Changing a nanobody's contacts with the UPF0305 protein Mpal_0722

The target was Mpal_0722, a UPF0305 family protein from Methanomicrobiales, and the sequence used may represent one domain of it. Its site was largely helical, with a hydrophobic patch near the N-terminus, an exposed arginine and many acidic side chains.

Target sequence: MNGSDLLLRIQSDLEEISGYTSRIAVEIPLRSEEPSTIISRLAVYNYQTYLEIRSLSGIAPDFEIDEKRLGQMYSVLAHYLDRYAPGNEDLHCYVTAISIYLTFIAHKPLHPPGSFSEEIQIVRRGSLYYCSGRRKFIRDNPSLCRFCVCQPA

Starting nanobody: QVQLQESGGGLVQAGGSLRLSCAASGRAFEIRGMGWFRQAPGKEREFVAAIRWRGGSTKYVDSVKGRFTISRDNSKNTVYLEMNSLKPEDTAVYYCGAARSYKADLGVEEEYNYWGQGTQVTVSS

A model of the two together, with the target as the first chain:
Amino acid sequence: MNGSDLLLRIQSDLEEISGYTSRIAVEIPLRSEEPSTIISRLAVYNYQTYLEIRSLSGIAPDFEIDEKRLGQMYSVLAHYLDRYAPGNEDLHCYVTAISIYLTFIAHKPLHPPGSFSEEIQIVRRGSLYYCSGRRKFIRDNPSLCRFCVCQPA
Amino acid sequence: QVQLQESGGGLVQAGGSLRLSCAASGRAFEIRGMGWFRQAPGKEREFVAAIRWRGGSTKYVDSVKGRFTISRDNSKNTVYLEMNSLKPEDTAVYYCGAARSYKADLGVEEEYNYWGQGTQVTVSS
């Protein structure tokens, strides 16, 4: 499959949870006006990514998707979200669609660039991103670090 | 472009147990839910159990509740049907199905996009 096929699927998945995303559209702008926690920073980043996905016409650069790696990321995301956010099917769909988009289409980090947390600092140098937390958190079970575009810092 | 392959069927005595497996290959990442249906000779295909890919919510036909358990293994793109306290009336060909939509009614055969070839389960008295 190519990038456009994947983008259309991501957009279709997000449309199926429109009730959830409508609620997020009200809640997240209110949170972004306050000093943020780690969770709030991630939620704002994910919502900004969601808006970016919504702004696209369903046409992405015509590049081939590594379907084996895509399947692996879907599988690890499911395990990750079951561990760290159990029981919320709409959140699972939302975070999965955004994470797949960031990795395979946008080529952006899974965490917001800059000072995300005390242990995760993400710096862009040219076309590459570097994450100070990668060496530690790639060892977690499960871990999304192997799918993140960031290099070790 | 999803292929489904059932396994684990066979002959078992009443009161026995079997574990069916359904392995998804090809573009398995398209799957949003999976289910088991069964068809006895001369009867229509009927719903047995289903599981959503995200969140893991399950659904069962009343006649199997408490005896059958559906589960999934995300690392293998596989769902299982653990069948305990089997009865002769459970004798059927068991088919695995997969749906592409998060909102599919997994109890409804027409909501499924992909089907396996079936595996025979025979329960003797």

Numbering runs sequentially along each chain and follows no antibody scheme. All structures and effects were computed, by comparing predicted interfaces, and none was measured.

In the starting design, which was the first incumbent, CDR1 lay against target M1, E67, L70, G71 and Y74. CDR2 met target E89 and H92, while CDR3 reached R9, D13, E16 and C93. The framework contributed too, including a salt bridge from binder R72 to target D82.

The first variant was F29W/R32E, both in CDR1. Binder F29 had rested against target M1, E67, L70, G71 and Y74, and R32 had paired with D13 while sitting near the like-charged R9. The predicted verdict was reduced binding. W29 kept all those neighbors except E67, and E32 paired with R9 but now faced the acidic D13. The charge reversal apparently traded one repulsion for another, and CDR3 also lost contacts with both R9 and D13.

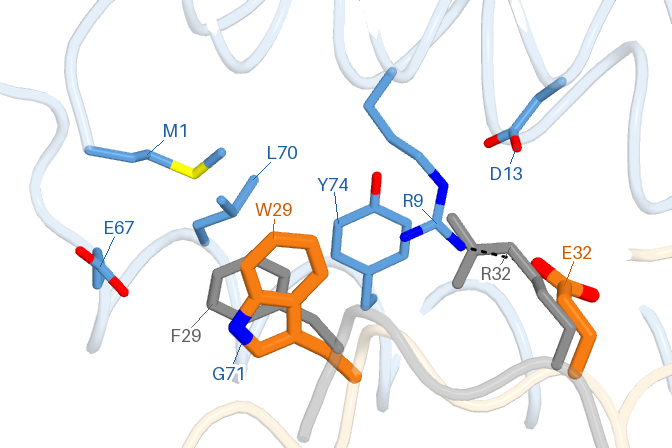
F29W/R32E near target M1, R9, D13 and Y74, with old side chains gray, new ones orange and target residues blue. The close-ups each come from a single predicted structure, whose polar contacts are dashed; some don't hold up in repeat predictions, and the text doesn't count them.

E30W/R100E changed two residues beside target R9. In CDR1, E30 had only grazed it, while R100 in CDR3 had made a backbone hydrogen bond to it despite their shared charge. The binder was now predicted to engage the target more readily, and this became the incumbent. W30 spread across M1, R9 and Y74, hydrogen bonding to the tyrosine, and E100 added a salt bridge to the backbone bond with R9. Both a larger buried surface and repulsion turned into attraction plausibly helped.

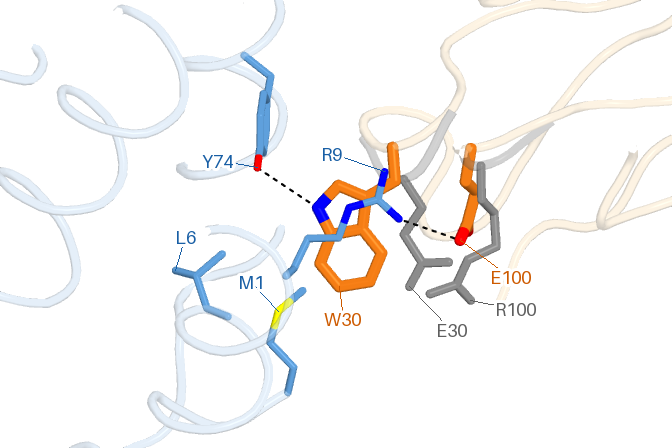
E30W/R100E with target M1, L6, R9 and Y74.

W30Y/R52K exchanged the tryptophan covering target M1, R9 and Y74, along with a CDR2 arginine that just brushed E89. The pair made predicted binding weaker. Y30 stayed against M1 and R9, with a backbone hydrogen bond to the latter, but no longer reached Y74. Since K52 remained as marginal as the arginine, the smaller ring seemed the likelier cause.

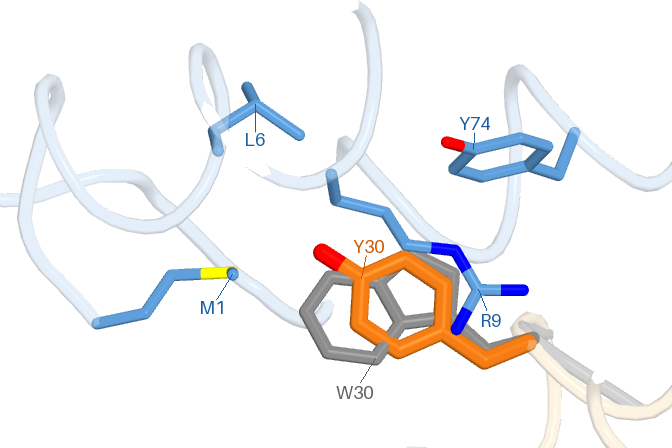
W30Y with target M1, L6, R9 and Y74.

K103T/G107L lay in CDR3. Binder K103 had leaned on target E16, made a backbone hydrogen bond to it and formed a salt bridge with D90, whereas G107 had no steady contact. The computed outlook for binding was negative. T103 held on to E16 and added a hydrogen bond, but the D90 bridge went, as did the bond from binder W30 to Y74. L107 found no steady partner. A short, neutral side chain was probably a poor substitute for lysine between two carboxylates.

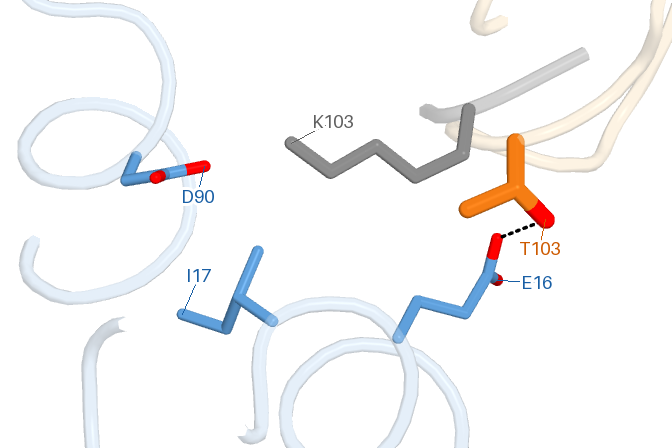
K103T with target E16, I17 and D90.

W30E/Y102F restored the original glutamate in place of W30, which covered target M1, R9 and Y74. It also removed the hydroxyl from CDR3's Y102, which lay against D13 and C93 and made a backbone hydrogen bond to E16. The model placed this variant behind the incumbent. The pose shifted, leaving E30 with R9 alone and F102 against D13 and E16. Binder E100 lost its salt bridge and S101 its hydrogen bond to E16. Giving up the indole could explain the decline, although the phenylalanine may have contributed.

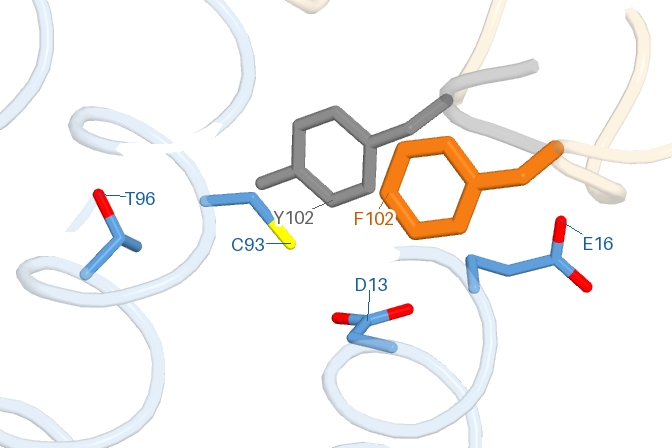
Y102F with target D13, E16, C93 and T96.

R27L/E100Q neutralized two binder charges. In CDR1, R27 had touched target M1 and paired with E67, while E100 had paired with R9. The prediction came back as reduced binding. L27 retained M1 and Q100 still hydrogen bonded to R9, but both salt bridges were gone. A new one between binder R54 and target D82 apparently did not make up for them.

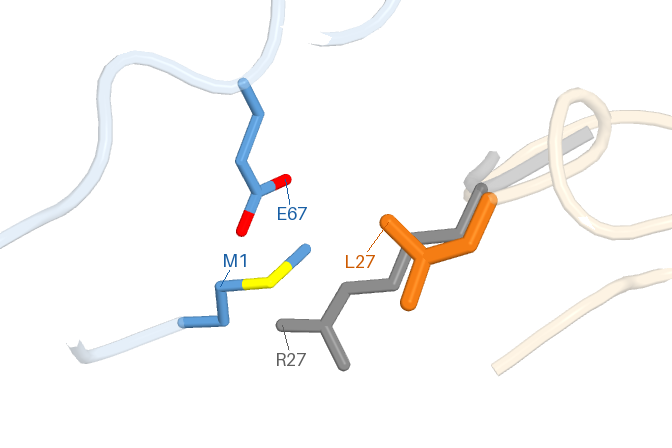
R27L with target M1 and E67.

R27K/W30L/K103H altered the binder residues that had held target M1 and E67, the M1, R9 and Y74 patch, and E16 and D90, respectively. The binder was expected to engage far less readily, and the incumbent stood. No reliable pose emerged, so there were no contacts to interpret. Shrinking the tryptophan while replacing lysine with a mostly neutral histidine may have loosened both CDR1 and CDR3.

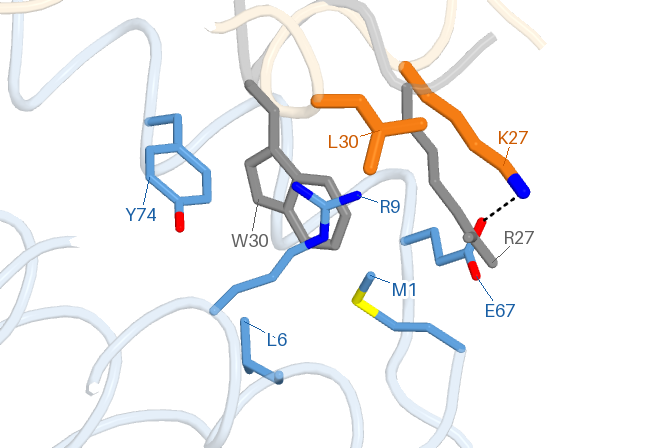
W30L and R27K with target M1, L6, R9, E67 and Y74.

In R27T/F29W/Y102E, the outgoing arginine had contacted target M1 and E67, the phenylalanine M1, L70, G71 and Y74, and the tyrosine D13, E16 and C93. Together the mutations made predicted binding much weaker. The model could not place the nanobody with confidence, and the failure could not be assigned to any one of the three.

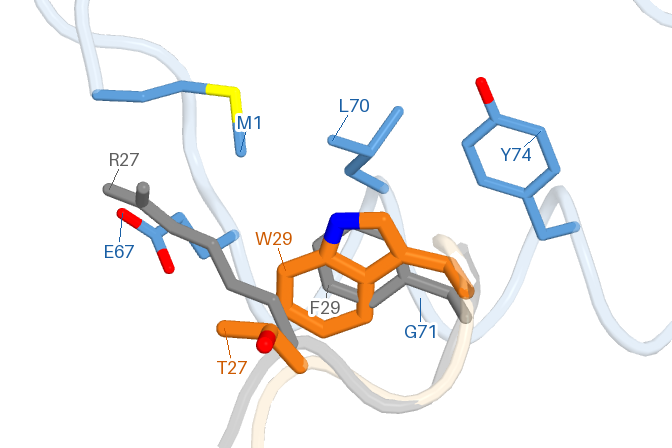
F29W and R27T with target M1, E67, L70, G71 and Y74.

R27K/E100H replaced the binder's salt-bridge partners for target E67 and R9, the former also in contact with M1. The predicted outlook was unfavorable. K27 preserved the bridge to E67 but left M1, and H100 kept the backbone bond to R9 without the charge pair. Binder W30 also came away from Y74. As with glutamine, the result suggested that position 100 benefited from a negative charge, though neither substitution was tested alone.

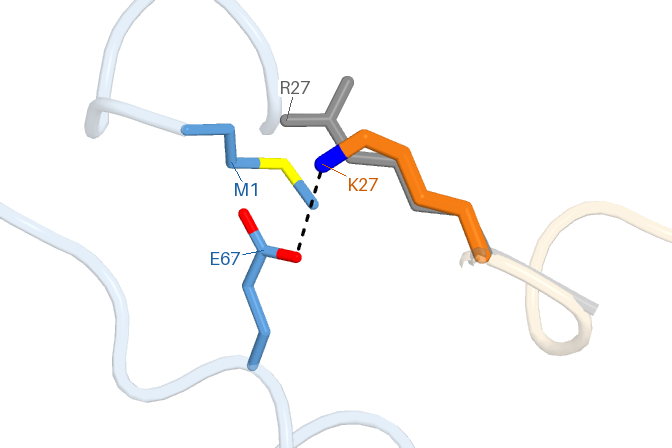
R27K with target M1 and E67.

R54N/S101K changed a CDR2 arginine that had rested on target H92 and hydrogen bonded to T96, and a CDR3 serine that had hydrogen bonded to E16. This variant improved on the incumbent in predicted binding and replaced it. N54 kept only H92, K101 lay along E16, and binder S57 regained a hydrogen bond to E89. Lysine may have suited the acidic surroundings, though it formed no salt bridge, and the shorter asparagine may have let CDR2 settle. Binder W30 lost its hydrogen bond to Y74, so that bond appeared dispensable.

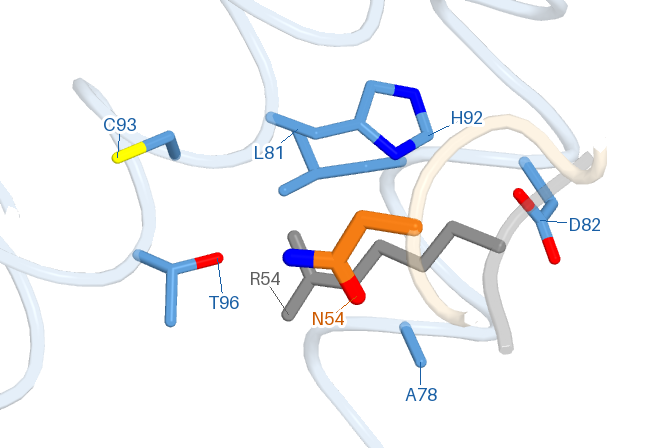
R54N with target A78, D82, H92 and T96.

R27Y/K101Y put tyrosines where the binder had contacted target M1 and E67, and E16. The computed verdict was sharply reduced binding. With no trustworthy pose, the reason remained a guess, but each mutation had replaced a flexible cation beside a glutamate with a bulky neutral ring.

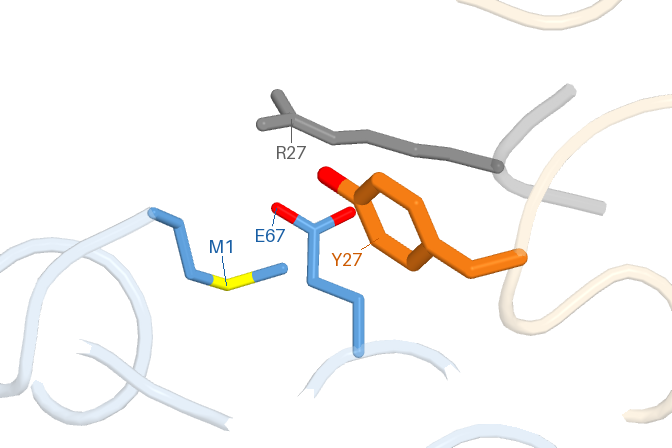
R27Y laid onto the earlier design's pose, with target M1 and E67.

G56R/Y102R introduced two arginines. G56 in CDR2 had no lasting contact, while Y102 had met target D13, E16 and C93. The nanobody was predicted to bind far less readily. R56 found no steady partner, but R102 kept E16 and C93, hydrogen bonded to the E89 backbone and paired with D90. Meanwhile binder R52 lost E89, K101 lost E16, and K103 lost its backbone bond to E16. The new arginine seemed to gain at its neighbors' expense, perhaps by crowding three positive charges in a row.

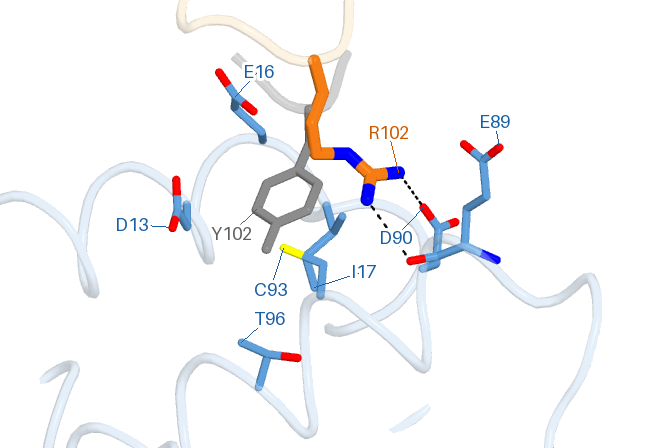
Y102R with target D13, E16, E89, D90 and C93.

G55S/K103D altered a CDR2 glycine that had skimmed target D82, G87, E89 and H92, and the lysine that held E16 and D90. The combination made modelled binding much weaker. S55 gained a hydrogen bond to E89, but D103 lost the lysine's interactions and put a negative charge next to E16. That repulsion offered the simplest explanation, although losing the glycine may also have mattered.

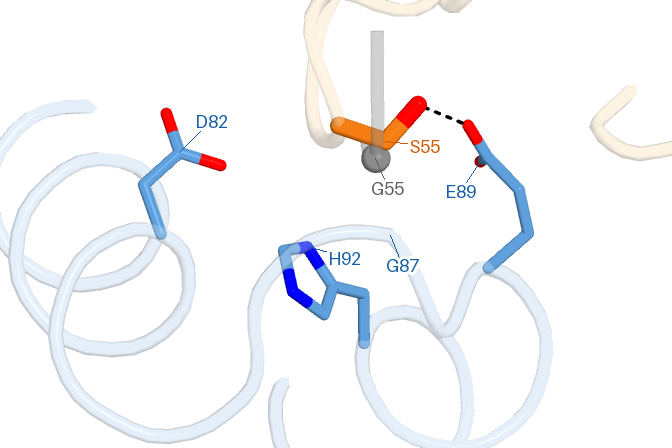
G55S with target D82, G87, E89 and H92.

F29A/N54D/K103D replaced the binder's ring against target M1, E67, L70, G71 and Y74, its asparagine on H92, and its lysine at E16 and D90. The predicted outlook was strongly negative. No convincing complex was obtained. Stripping a hydrophobic anchor while adding two carboxylates opposite an acidic surface would be expected to hurt, but their shares could not be separated.

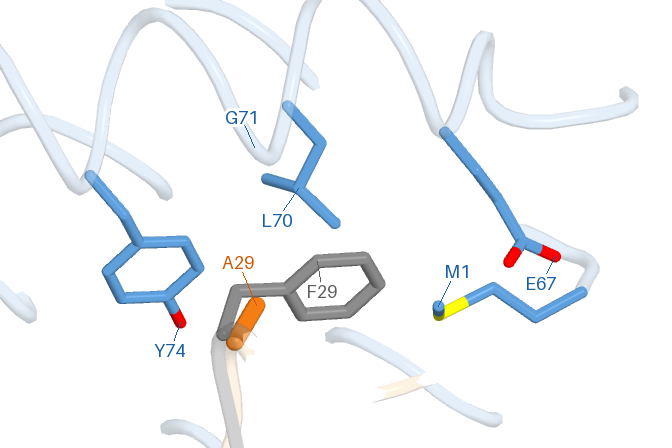
F29A laid onto the earlier design's pose, with target M1, E67, L70, G71 and Y74.

A99I/Y102E/V108L lay entirely within CDR3. Neither A99 nor V108 had a steady target contact, while Y102 had touched D13, E16 and C93. The model put this variant ahead of the incumbent, and all three mutations were carried forward. E102 rested against E16 and C93, and the two larger aliphatic residues still made no steady contact. The contacts did not explain the gain, though I99 and L108 might have supported the loop's shape. Y102E had also appeared in a much poorer variant, so its effect could not be judged apart from its companions.

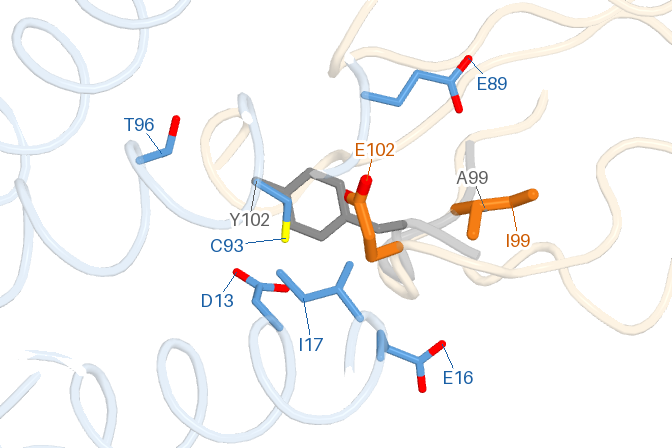
Y102E and A99I with target D13, E16, E89 and C93.

N54Y/G55S enlarged adjacent CDR2 residues. N54 had sat against target H92, to which G55 now made a backbone hydrogen bond. The predicted verdict was greatly reduced binding. Y54 reached A78 as well as H92, and S55 bonded to E89 instead of H92. However, binder S57 lost E89, framework R72 and N74 lost D82 and A78, and E102 came near the like-charged E89. The added bulk probably displaced this side of the nanobody.

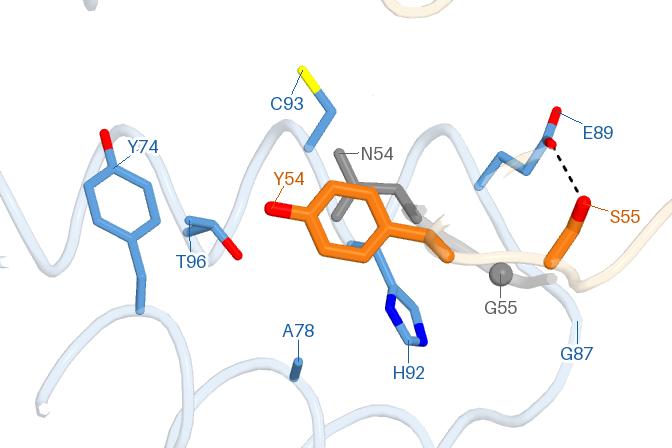
N54Y/G55S with target A78, G87, E89 and H92.

The best design overall combined E30W/R100E, R54N/S101K and A99I/Y102E/V108L. It had a confidently modelled interface and was predicted to bind far better than the start.

Final nanobody: QVQLQESGGGLVQAGGSLRLSCAASGRAFWIRGMGWFRQAPGKEREFVAAIRWNGGSTKYVDSVKGRFTISRDNSKNTVYLEMNSLKPEDTAVYYCGAIEKEKADLGLEEEYNYWGQGTQVTVSS

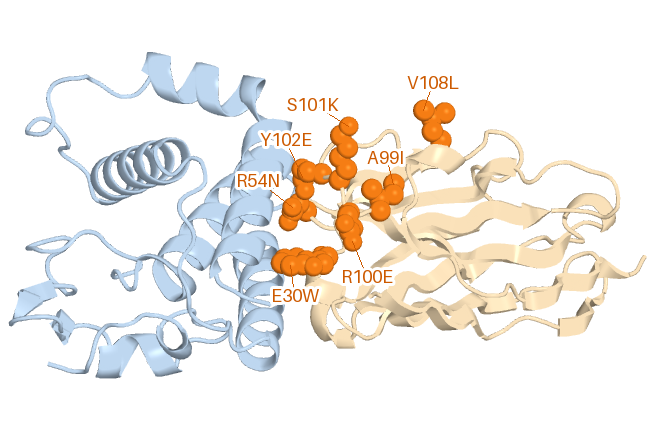
The final complex, with the target pale blue, the binder pale orange and side chains that differ from the start as orange spheres.

For this target, the predictions favored two aromatic anchors in CDR1, with F29 against target M1, L70, G71 and Y74, and W30 against M1, L6 and R9. Around them they favored matched charges, namely binder E100 with target R9, R27 with E67, R32 with D13, R52 with E89 and R72 with D82. In CDR3, lysines at 101 and 103 suited target E16, with K103 also reaching D90. CDR2 fared best with compact N54 and G55 against H92, and S57 bonded to E89.

The predictions argued against shrinking either aromatic anchor, neutralizing position 27 or 100, placing an acid at 103, or enlarging 54 and 55 together. Extra positive charge was no general remedy, since position 102 accepted glutamate in the best design while the arginine variant fared poorly. Because mutations always came in groups, these preferences remain inferences, but new contacts repeatedly failed to pay when established ones were lost nearby.